# Nanobody changes at the surface of the inhibitor of trypsin and Hageman factor

A proline in a short helix marks this site on the inhibitor of trypsin and Hageman factor, a protein from flowering plants. Beside it lay loops bearing aliphatic and acidic side chains. All structures were predicted, and every binding outcome was computed from them rather than measured.

Target sequence: MASECEGKSSWPELVGVQGEVAAETIKRENPHITTVDIVLEGTSVTKDFYCTRVRVWVDENGIVISVPTIG

Starting nanobody: QVQLQESGGGLVQPGGSLRLSCAASGRILSIYLASWFRQAPGKEREFVAVADWRSDETFYADSVQGRFTVSRDDAKNTVYLQMNSLKPEDTAVYYCAIGVFPRGRRPRLYWGQGTQVTVSS

In silico complex, binder last:
């Protein structure tokens, strides 16, 4: 599924970056991404998959704690 | 409270090797992620490597691919960056960030204070 999506699909370099900065970078680097959801780690999310979405998992200080990936 | 201790830096000749260590102490259930960044004087911080053991994925910056390896020793709560075939352009302060699961709580990143690596003849 993720391999069928266009453009950059993961952002390993964004671990440790502020979530909002990460979201801006993701949208800039892959124009097909229309939705970047900043999600507090531990929050329940839907199990759906979209090639146009990246979820950015953050800690309580808004710091990215997982590699952001299309899904 | 989790604390990190970085070690293993120093002066090395081009072509040499170093192994950086980032040891976590405190109330830790497991380490799920290790990330390394570096910053040379007058330059922006640069991504080096990240390993995410939940997904069994590891990523490296192009400049270090094939020369650097991330690993961990779960028994010692320590993560490593093995640096081989070092070049002068690898000279920088190296920082680790470790993703930790504290006792049944939400995971967090903890940061090391940095260790100097100098590659010079």
């Amino acid at each position: 599924m993720a391999s069928e999506c266009e453009g950059k699909s993961s952002w390993p370099e964004l671990v440790g970056v502020q979530g909002e900065v990460a979201a801006e970078t993701i949208k800039r680097e892959n124009p097909h991404i229309t939705t970047v959801d900043i999600v507090l780690e531990g929050t329940s999310v839907t199990k759906d998959f979209y090639c146009t979405r990246v979820r950015v998992w953050v800690d309580e200080n808004g710091i990215v704690i997982s590699v952001p990936t299309i899904g | 409270q989790v604390q990190l201790q970085e070690s293993g830096g120093g002066l090395v000749q081009p072509g040499g090797s170093l192994r950086l260590s980032c040891a976590a102490s405190g109330r830790i259930l497991s380490i799920y992620l290790a990330s390394w960044f570096r910053q040379a004087p007058g330059k922006e911080r640069e991504f080096v490597a990240v390993a995410d053991w939940r997904s069994d994925e590891t990523f490296y910056a192009d400049s270090v691919q094939g020369r650097f390896t991330v690993s961990r020793d779960d028994a010692k709560n320590t993560v490593y960056l093995q640096m081989n075939s070092l070049k002068p352009e690898d000279t920088a302060v190296y920082y680790c960030a470790i993703g930790v699961f504290p006792r049944g709580r939400r995971p967090r990143l903890y940061w090391g204070q940095g260790t100097q690596v100098t590659v010079s003849s």

Residues were numbered sequentially along each chain, without an antibody numbering scheme. All changes were in the nanobody. Each mutant was built on and compared with the working design, the best so far, and was set aside unless stated otherwise.

## The helix and the neighbouring hydrophobic patch

Y32H (CDR1), R54M and F59Y (CDR2), and R108M (CDR3) left predicted binding essentially unchanged. His32 packed against target Ile65 where tyrosine had hydrogen-bonded to the backbone, and Met54 lost arginine's bonds to target Glu41 and Ser66. Tyr59 kept the ring on target Pro12 and Val67 and added Ser10, while Met108 reached target Asp59 and Glu60. Gains and losses may have cancelled.

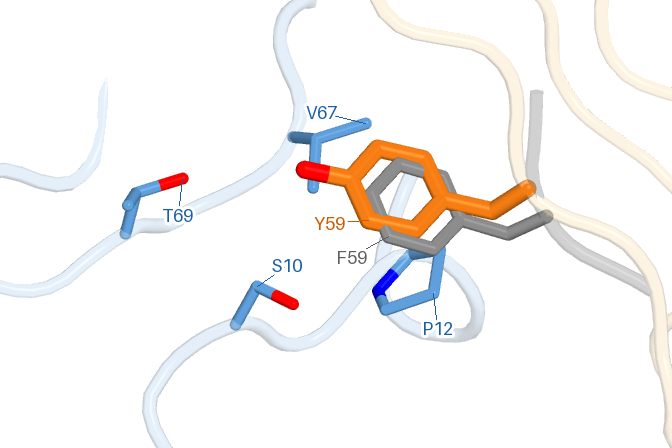
F59Y beside target Ser10, Pro12, Val67 and Thr69, with the old side chain gray, the new one orange and target residues blue. Throughout, dashed lines are the polar contacts of just the one model drawn; the text goes by what most predictions agree on, which may be fewer bonds.

With F59R and L109A (CDR3), predicted affinity fell sharply. The model could no longer place the nanobody reliably. Phe59 had covered target Pro12 and Val67, and Leu109 target Val15 and Ile65, so adding charge at one nonpolar patch and removing bulk at the other were both plausible causes.

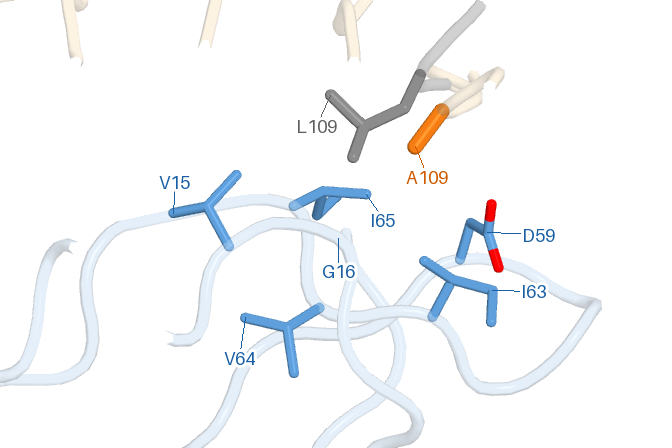
L109A near target Val15, Ile63 and Ile65.

R54N with F59T reduced predicted binding. Asn54 lost the salt bridge to target Glu41 and the hydrogen bond to Ser66. Thr59 still met target Pro12 but not Val67, probably being too small to span both.

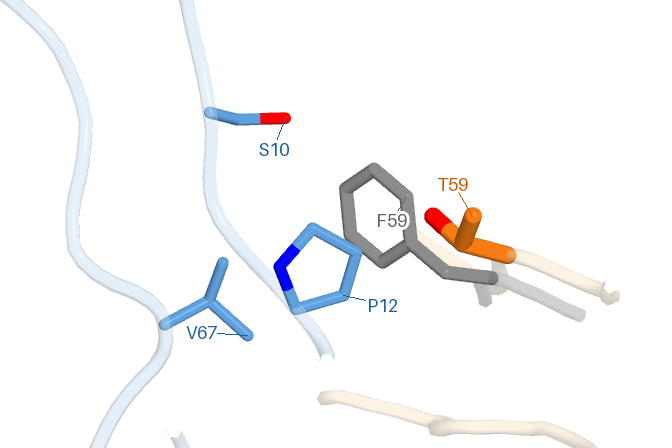
F59T with target Ser10, Pro12 and Val67.

S35N (CDR1) and L109I caused a large fall in predicted affinity. No dependable binding mode remained. Ser35 had only grazed target Val15, and asparagine may have crowded it. Alternatively, isoleucine, which branches nearer the backbone than leucine, may have fitted poorly against target Val15 and Ile65.

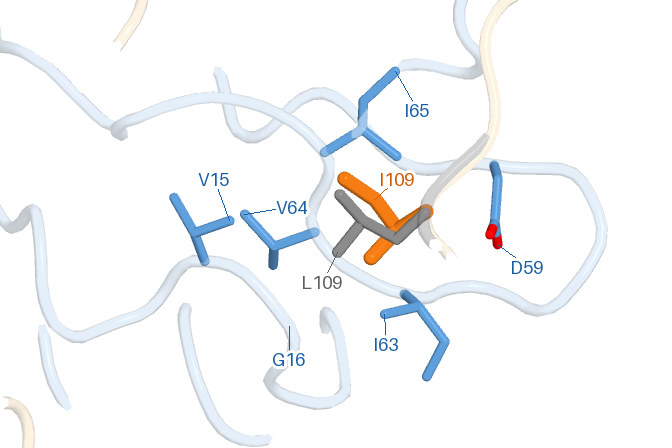
L109I facing target Val15, Ile63 and Ile65.

Combining V50P and F59L (CDR2) with P107L and L109V (CDR3) greatly reduced predicted binding. The complex became too uncertain to interpret. Val50 and Phe59 had shared target Pro12 and Val67, Pro107 had rested on target Glu41, and Leu109 on the Val15 patch, so no single change could be blamed.

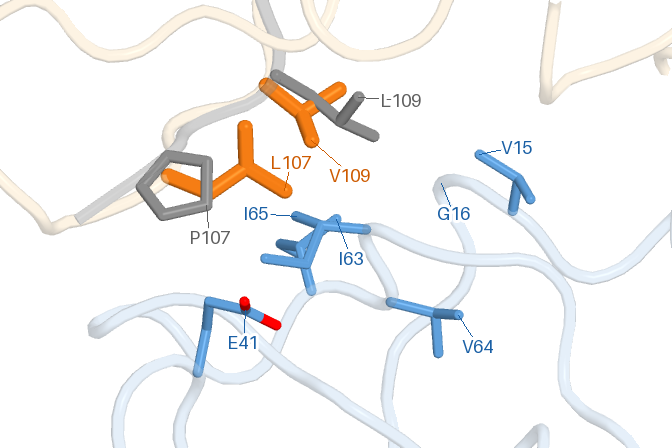
L109V and P107L, laid onto the earlier design's pose, near target Val15, Glu41 and Ile65.

## CDR2 and the adjoining residues

After E57R (CDR2) and F101R (CDR3), predicted affinity rose. Glu57 had made no lasting contact, whereas Arg57 hydrogen-bonded to target Ser10 and Thr69 and packed against the latter. Arg101, like the phenylalanine before it, stayed free, and the nanobody's Arg108 gained a salt bridge to target Glu60. Long hydrogen-bond donors and added positive charge probably suited this acidic target. Both changes entered the working design.

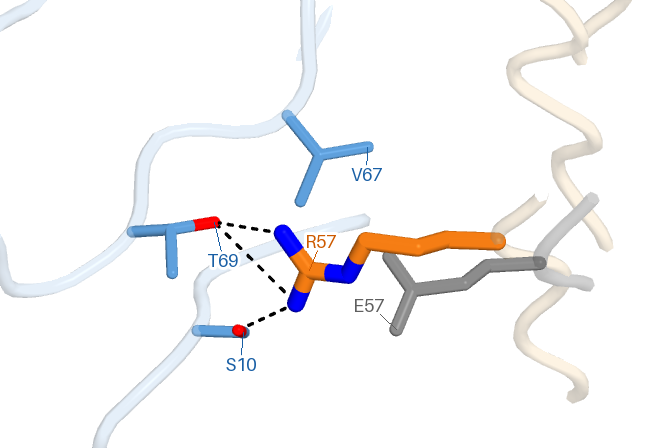
E57R with target Ser10, Val67 and Thr69.

Predicted binding was much reduced by L33H (CDR1) with R57D. His33 packed on target Val15 as leucine had, but Asp57 lost the bonds to target Ser10 and Thr69, and Arg108 lost its salt bridge. Short, negative aspartate was a likely cause, although the more polar histidine may have contributed.

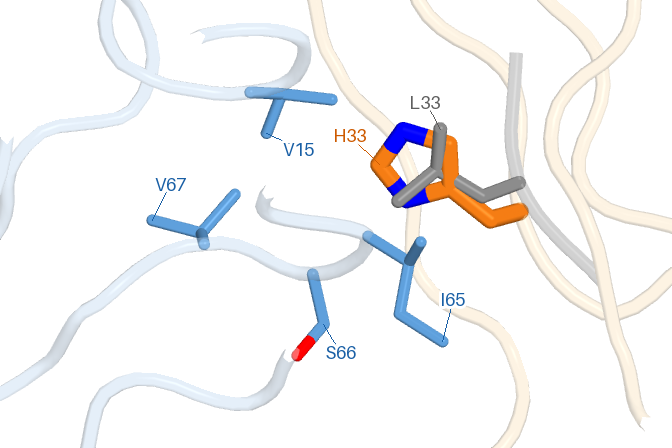
L33H beside target Val15, Ile65 and Ser66.

L33Y and D52I (CDR2) lowered predicted affinity steeply. The nanobody's position became uncertain. Leu33 had packed on target Val15, and Asp52 had lain at the edge of target Ser66 and Val67. A larger ring or a branched hydrophobic group may not have fitted there.

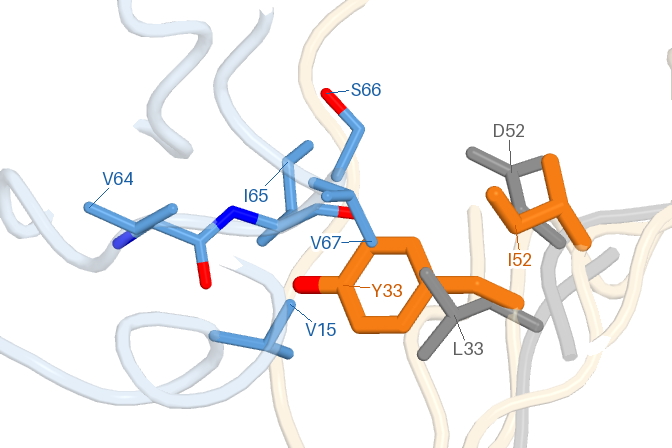
L33Y and D52I, laid onto the earlier design's pose, near target Val15, Ser66 and Val67.

For F59N with R106H (CDR3), the fall in predicted affinity was large. Of target Ser10, Pro12 and Val67, Asn59 retained only the proline. His106 lost arginine's hydrogen bond to the backbone of target Glu41 and merely brushed Glu60. The nanobody's Val50 and Arg57 also lost contacts, suggesting that the shorter side chains loosened the wider interface.

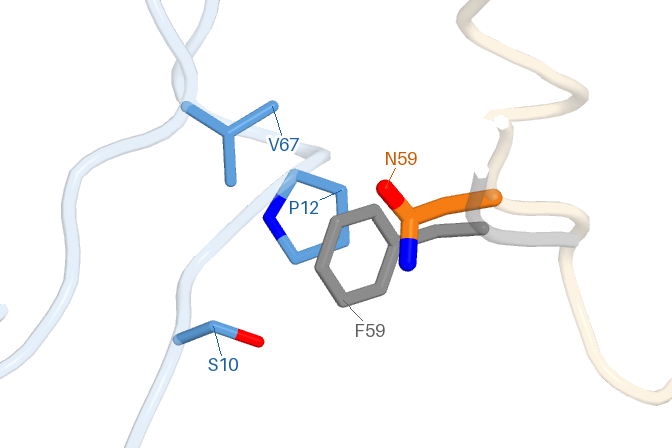
F59N with target Ser10, Pro12 and Val67.

V50T and D52S made no appreciable difference to predicted binding. Thr50 touched target Pro12 and Val67 more lightly than valine, Ser52 gave up a marginal contact, and the nanobody's Leu33 gained packing on target Ser66. Threonine's valine-like shape and serine's small size may explain the tolerance.

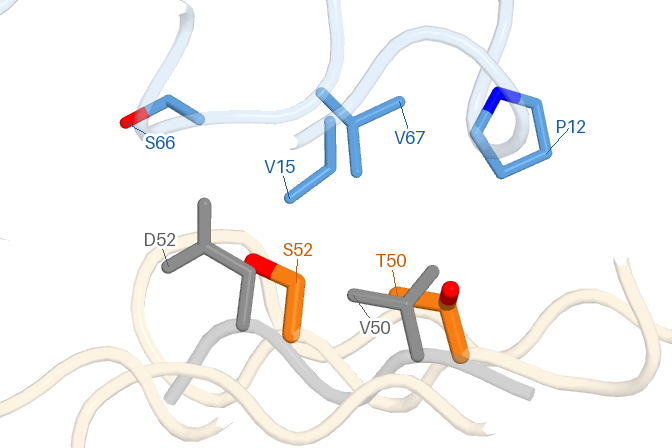
V50T and D52S near target Pro12, Ser66 and Val67.

## CDR3 and the nonpolar surface

Predicted binding was improved by V100A and L109M, both in CDR3. Position 100 made no stable contact before or after. Leu109 had packed on target Val15, whereas Met109 packed on target Ile63 and Ile65 and hydrogen-bonded through its backbone to target Asp59. The flexible, unbranched side chain probably let the loop settle closer, although its effect was not isolated. Both changes were carried forward.

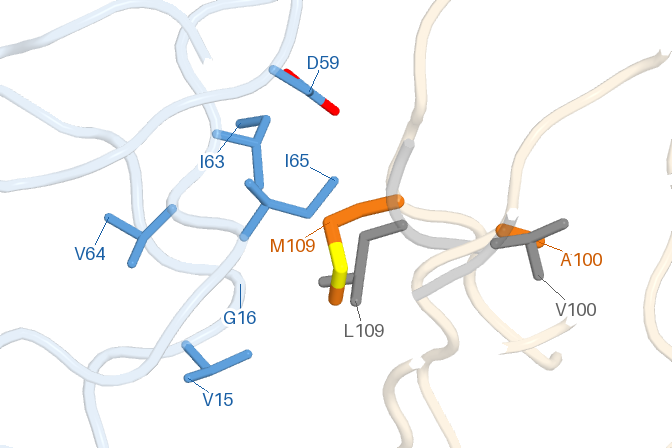
L109M and V100A, with target Val15, Asp59, Ile63 and Ile65.

R57L with M109W made predicted affinity fall steeply. Leu57 could not replace arginine's hydrogen bond to target Thr69. Trp109 covered target Val15, Gly16, Ile63 and Ile65, but the backbone bond to Asp59 disappeared. Broader packing apparently did not compensate for the lost polar contacts.

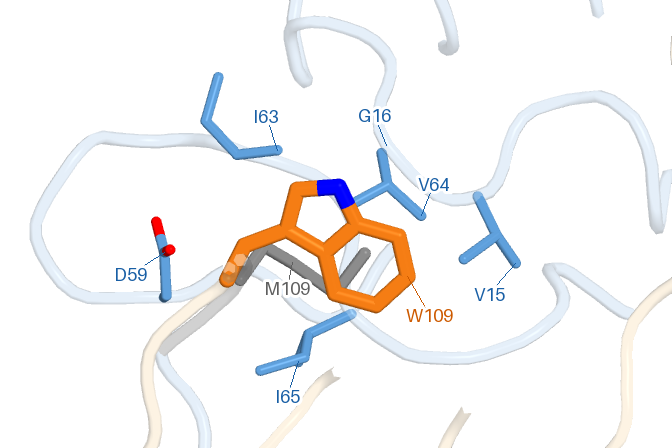
M109W over target Val15, Gly16, Ile63 and Ile65.

Reverting with R101F while adding P107S reduced predicted binding. Phe101 grazed target Glu41, and Ser107 hydrogen-bonded to that residue where proline had packed against it. These contacts did not explain the decline, which may have reflected lost positive charge or a more flexible loop.

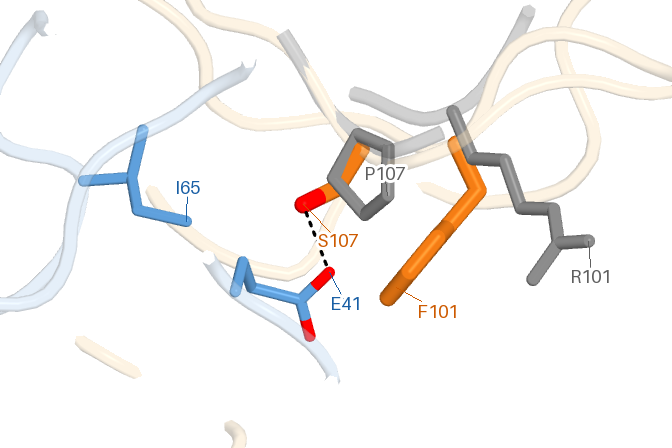
P107S and R101F near target Glu41 and Ile65.

D52I paired with F59Y gave greatly reduced predicted binding. No reliable complex emerged. Asp52 had lightly touched target Ser66, and Phe59 had covered target Ser10, Pro12 and Val67. Because Tyr59 had been tolerated earlier and Ile52 had already accompanied a large loss, isoleucine was the likelier cause.

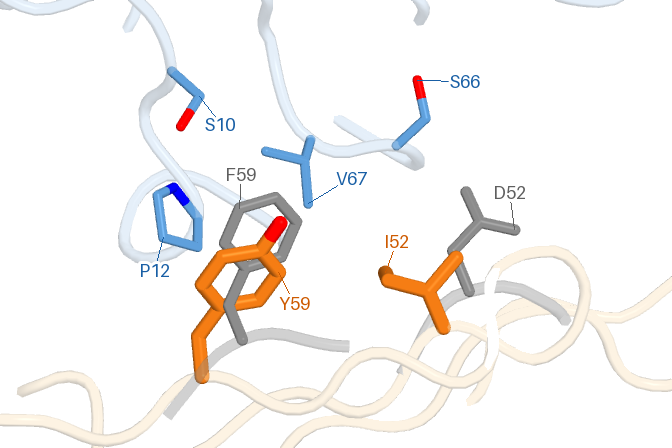
F59Y and D52I with target Ser10, Pro12, Ser66 and Val67.

Predicted affinity also fell heavily with S35R and F59P. The model found no convincing placement. Arginine put a long, charged group where serine had just reached nonpolar target Val15, and proline removed the aromatic cover from target Pro12 while constraining the nanobody's backbone. Either could have been responsible.

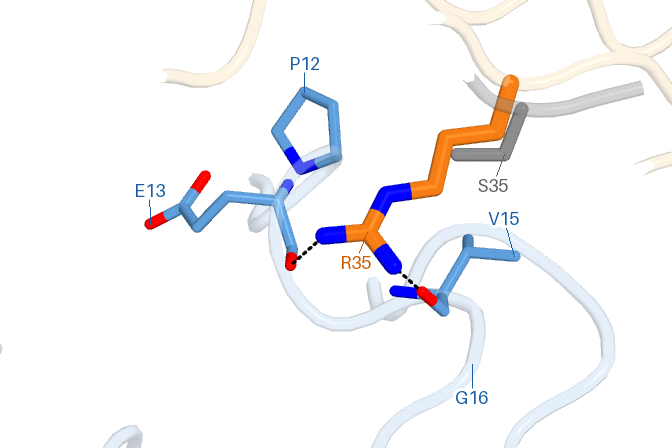
S35R near target Pro12, Glu13, Val15 and Gly16.

## The acidic loops and their surroundings

V50P and R108F markedly reduced predicted binding. Pro50 kept target Pro12 but lost Val15 and Val67. Phe108 still packed on target Glu60 but, being uncharged, could not form the salt bridge. The nanobody's Arg54, Arg57 and Arg106 each lost a hydrogen bond, and new packing elsewhere apparently did not make up for this.

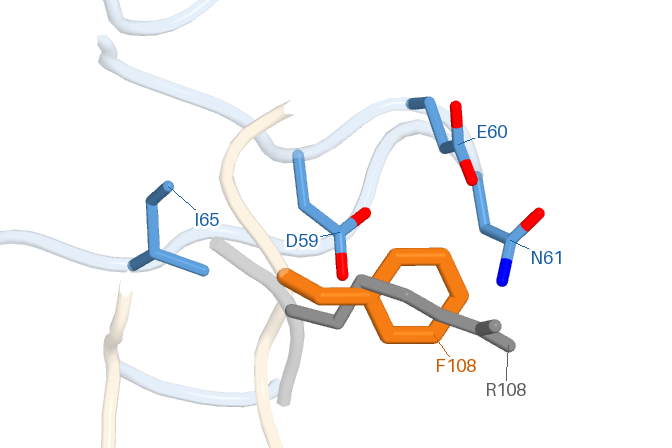
R108F beside target Asp59, Glu60 and Asn61.

With S55E in CDR2 and G99A, P102I and G104R in CDR3, predicted affinity rose. Only Ala99 made a new contact, its methyl group packing on target Ile65, which glycine had not reached. The nanobody's Arg54 lost a hydrogen bond to the backbone of target Ile65, and its Arg105 lost a salt bridge to target Glu60. Better packing or an altered loop shape may have outweighed these losses. The whole set joined the working design.

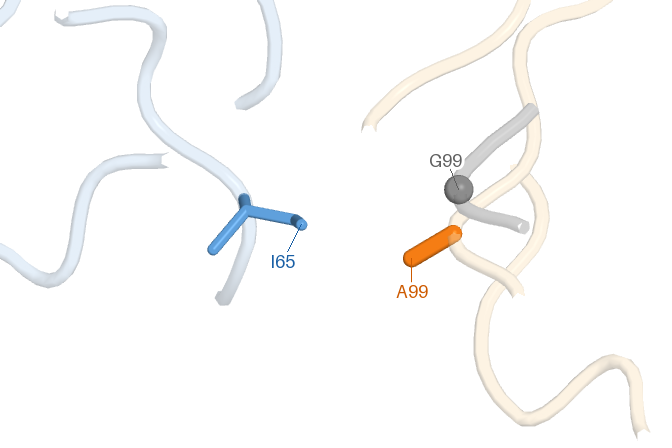
G99A beside target Ile65.

V50M, R106K, R108Y and M109R together produced a large drop in predicted affinity. The binding mode could not be resolved. Arg106 had engaged target Leu40 and Glu41, and Arg108 had paired with target Glu60, which tyrosine could not do by charge. Arg109 brought charge to where methionine had covered target Val15, Ile63 and Ile65, and Met50 may have crowded target Pro12.

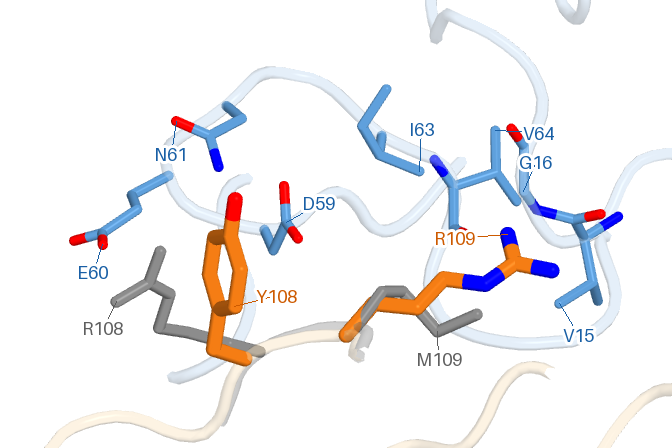
M109R and R108Y, laid onto the earlier design's pose, near target Val15, Asp59, Glu60 and Ile63.

Predicted binding was severely reduced by Y32F, L33F, F59R and R106G. The nanobody had no well-defined position. Tyr32 and Leu33 had made only light contacts around target Ile65, so the likelier causes were loss of the ring over target Pro12 and of the arginine at target Leu40 and Glu41.

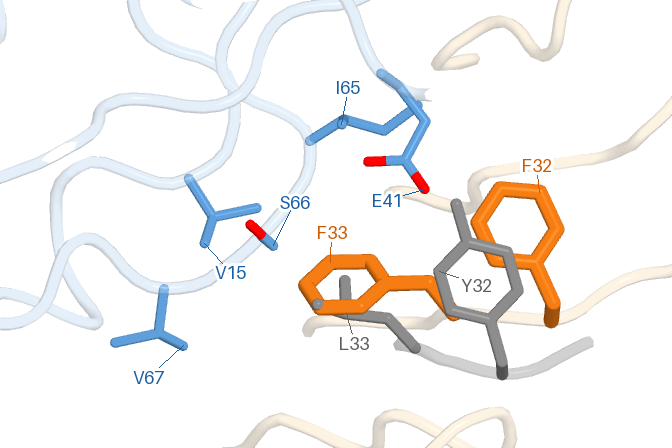
L33F and Y32F near target Val15, Glu41, Ile65 and Ser66.

## What the target wants from a binder

The best design carried S55E, E57R, G99A, V100A, F101R, P102I, G104R and L109M. Its predicted binding was greatly improved over the start, and its interface was modelled with confidence.

Final nanobody: QVQLQESGGGLVQPGGSLRLSCAASGRILSIYLASWFRQAPGKEREFVAVADWREDRTFYADSVQGRFTVSRDDAKNTVYLQMNSLKPEDTAVYYCAIAARIRRRRPRMYWGQGTQVTVSS

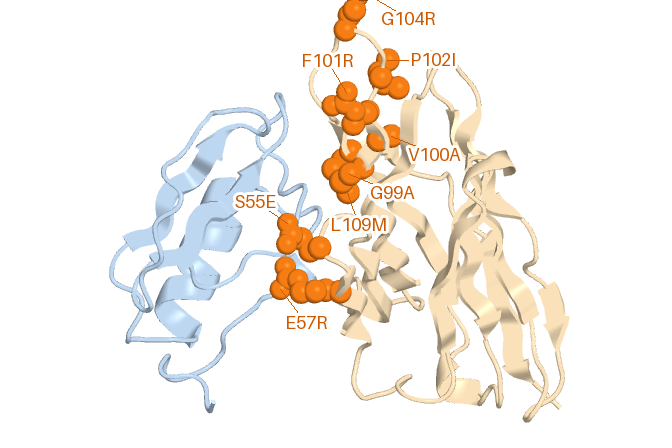
The final complex, with the target pale blue, the nanobody pale orange and side chains that differ from the start as orange spheres.

The predictions favored nonpolar cover for two patches. Around target Pro12 and Val67, this meant an aromatic ring at nanobody position 59 and a valine-sized side chain at 50, with framework Phe47 on target Pro12 and Glu13. Around target Val15, Ile63 and Ile65, it meant flexible Met109 and small Ala99, with framework Trp111 on target Gly16 and Ile63.

At the rim they favored arginines: Arg57 for target Thr69, Arg108 for Glu60, Arg106 for Leu40 and the Glu41 backbone, and Arg54 for the Glu41 side chain, on which Pro107 also packed. Arg54 and Arg108 had been replaceable together in one early mutant.

The predictions disfavored mutants with nonaromatic residues at 59, aspartate or leucine at 57, isoleucine at 52, proline at 50, rings at 33 or larger side chains at 35. The same held for small, β-branched, very bulky or charged residues at 109. Every mutant combined changes, so these preferences remained inferences.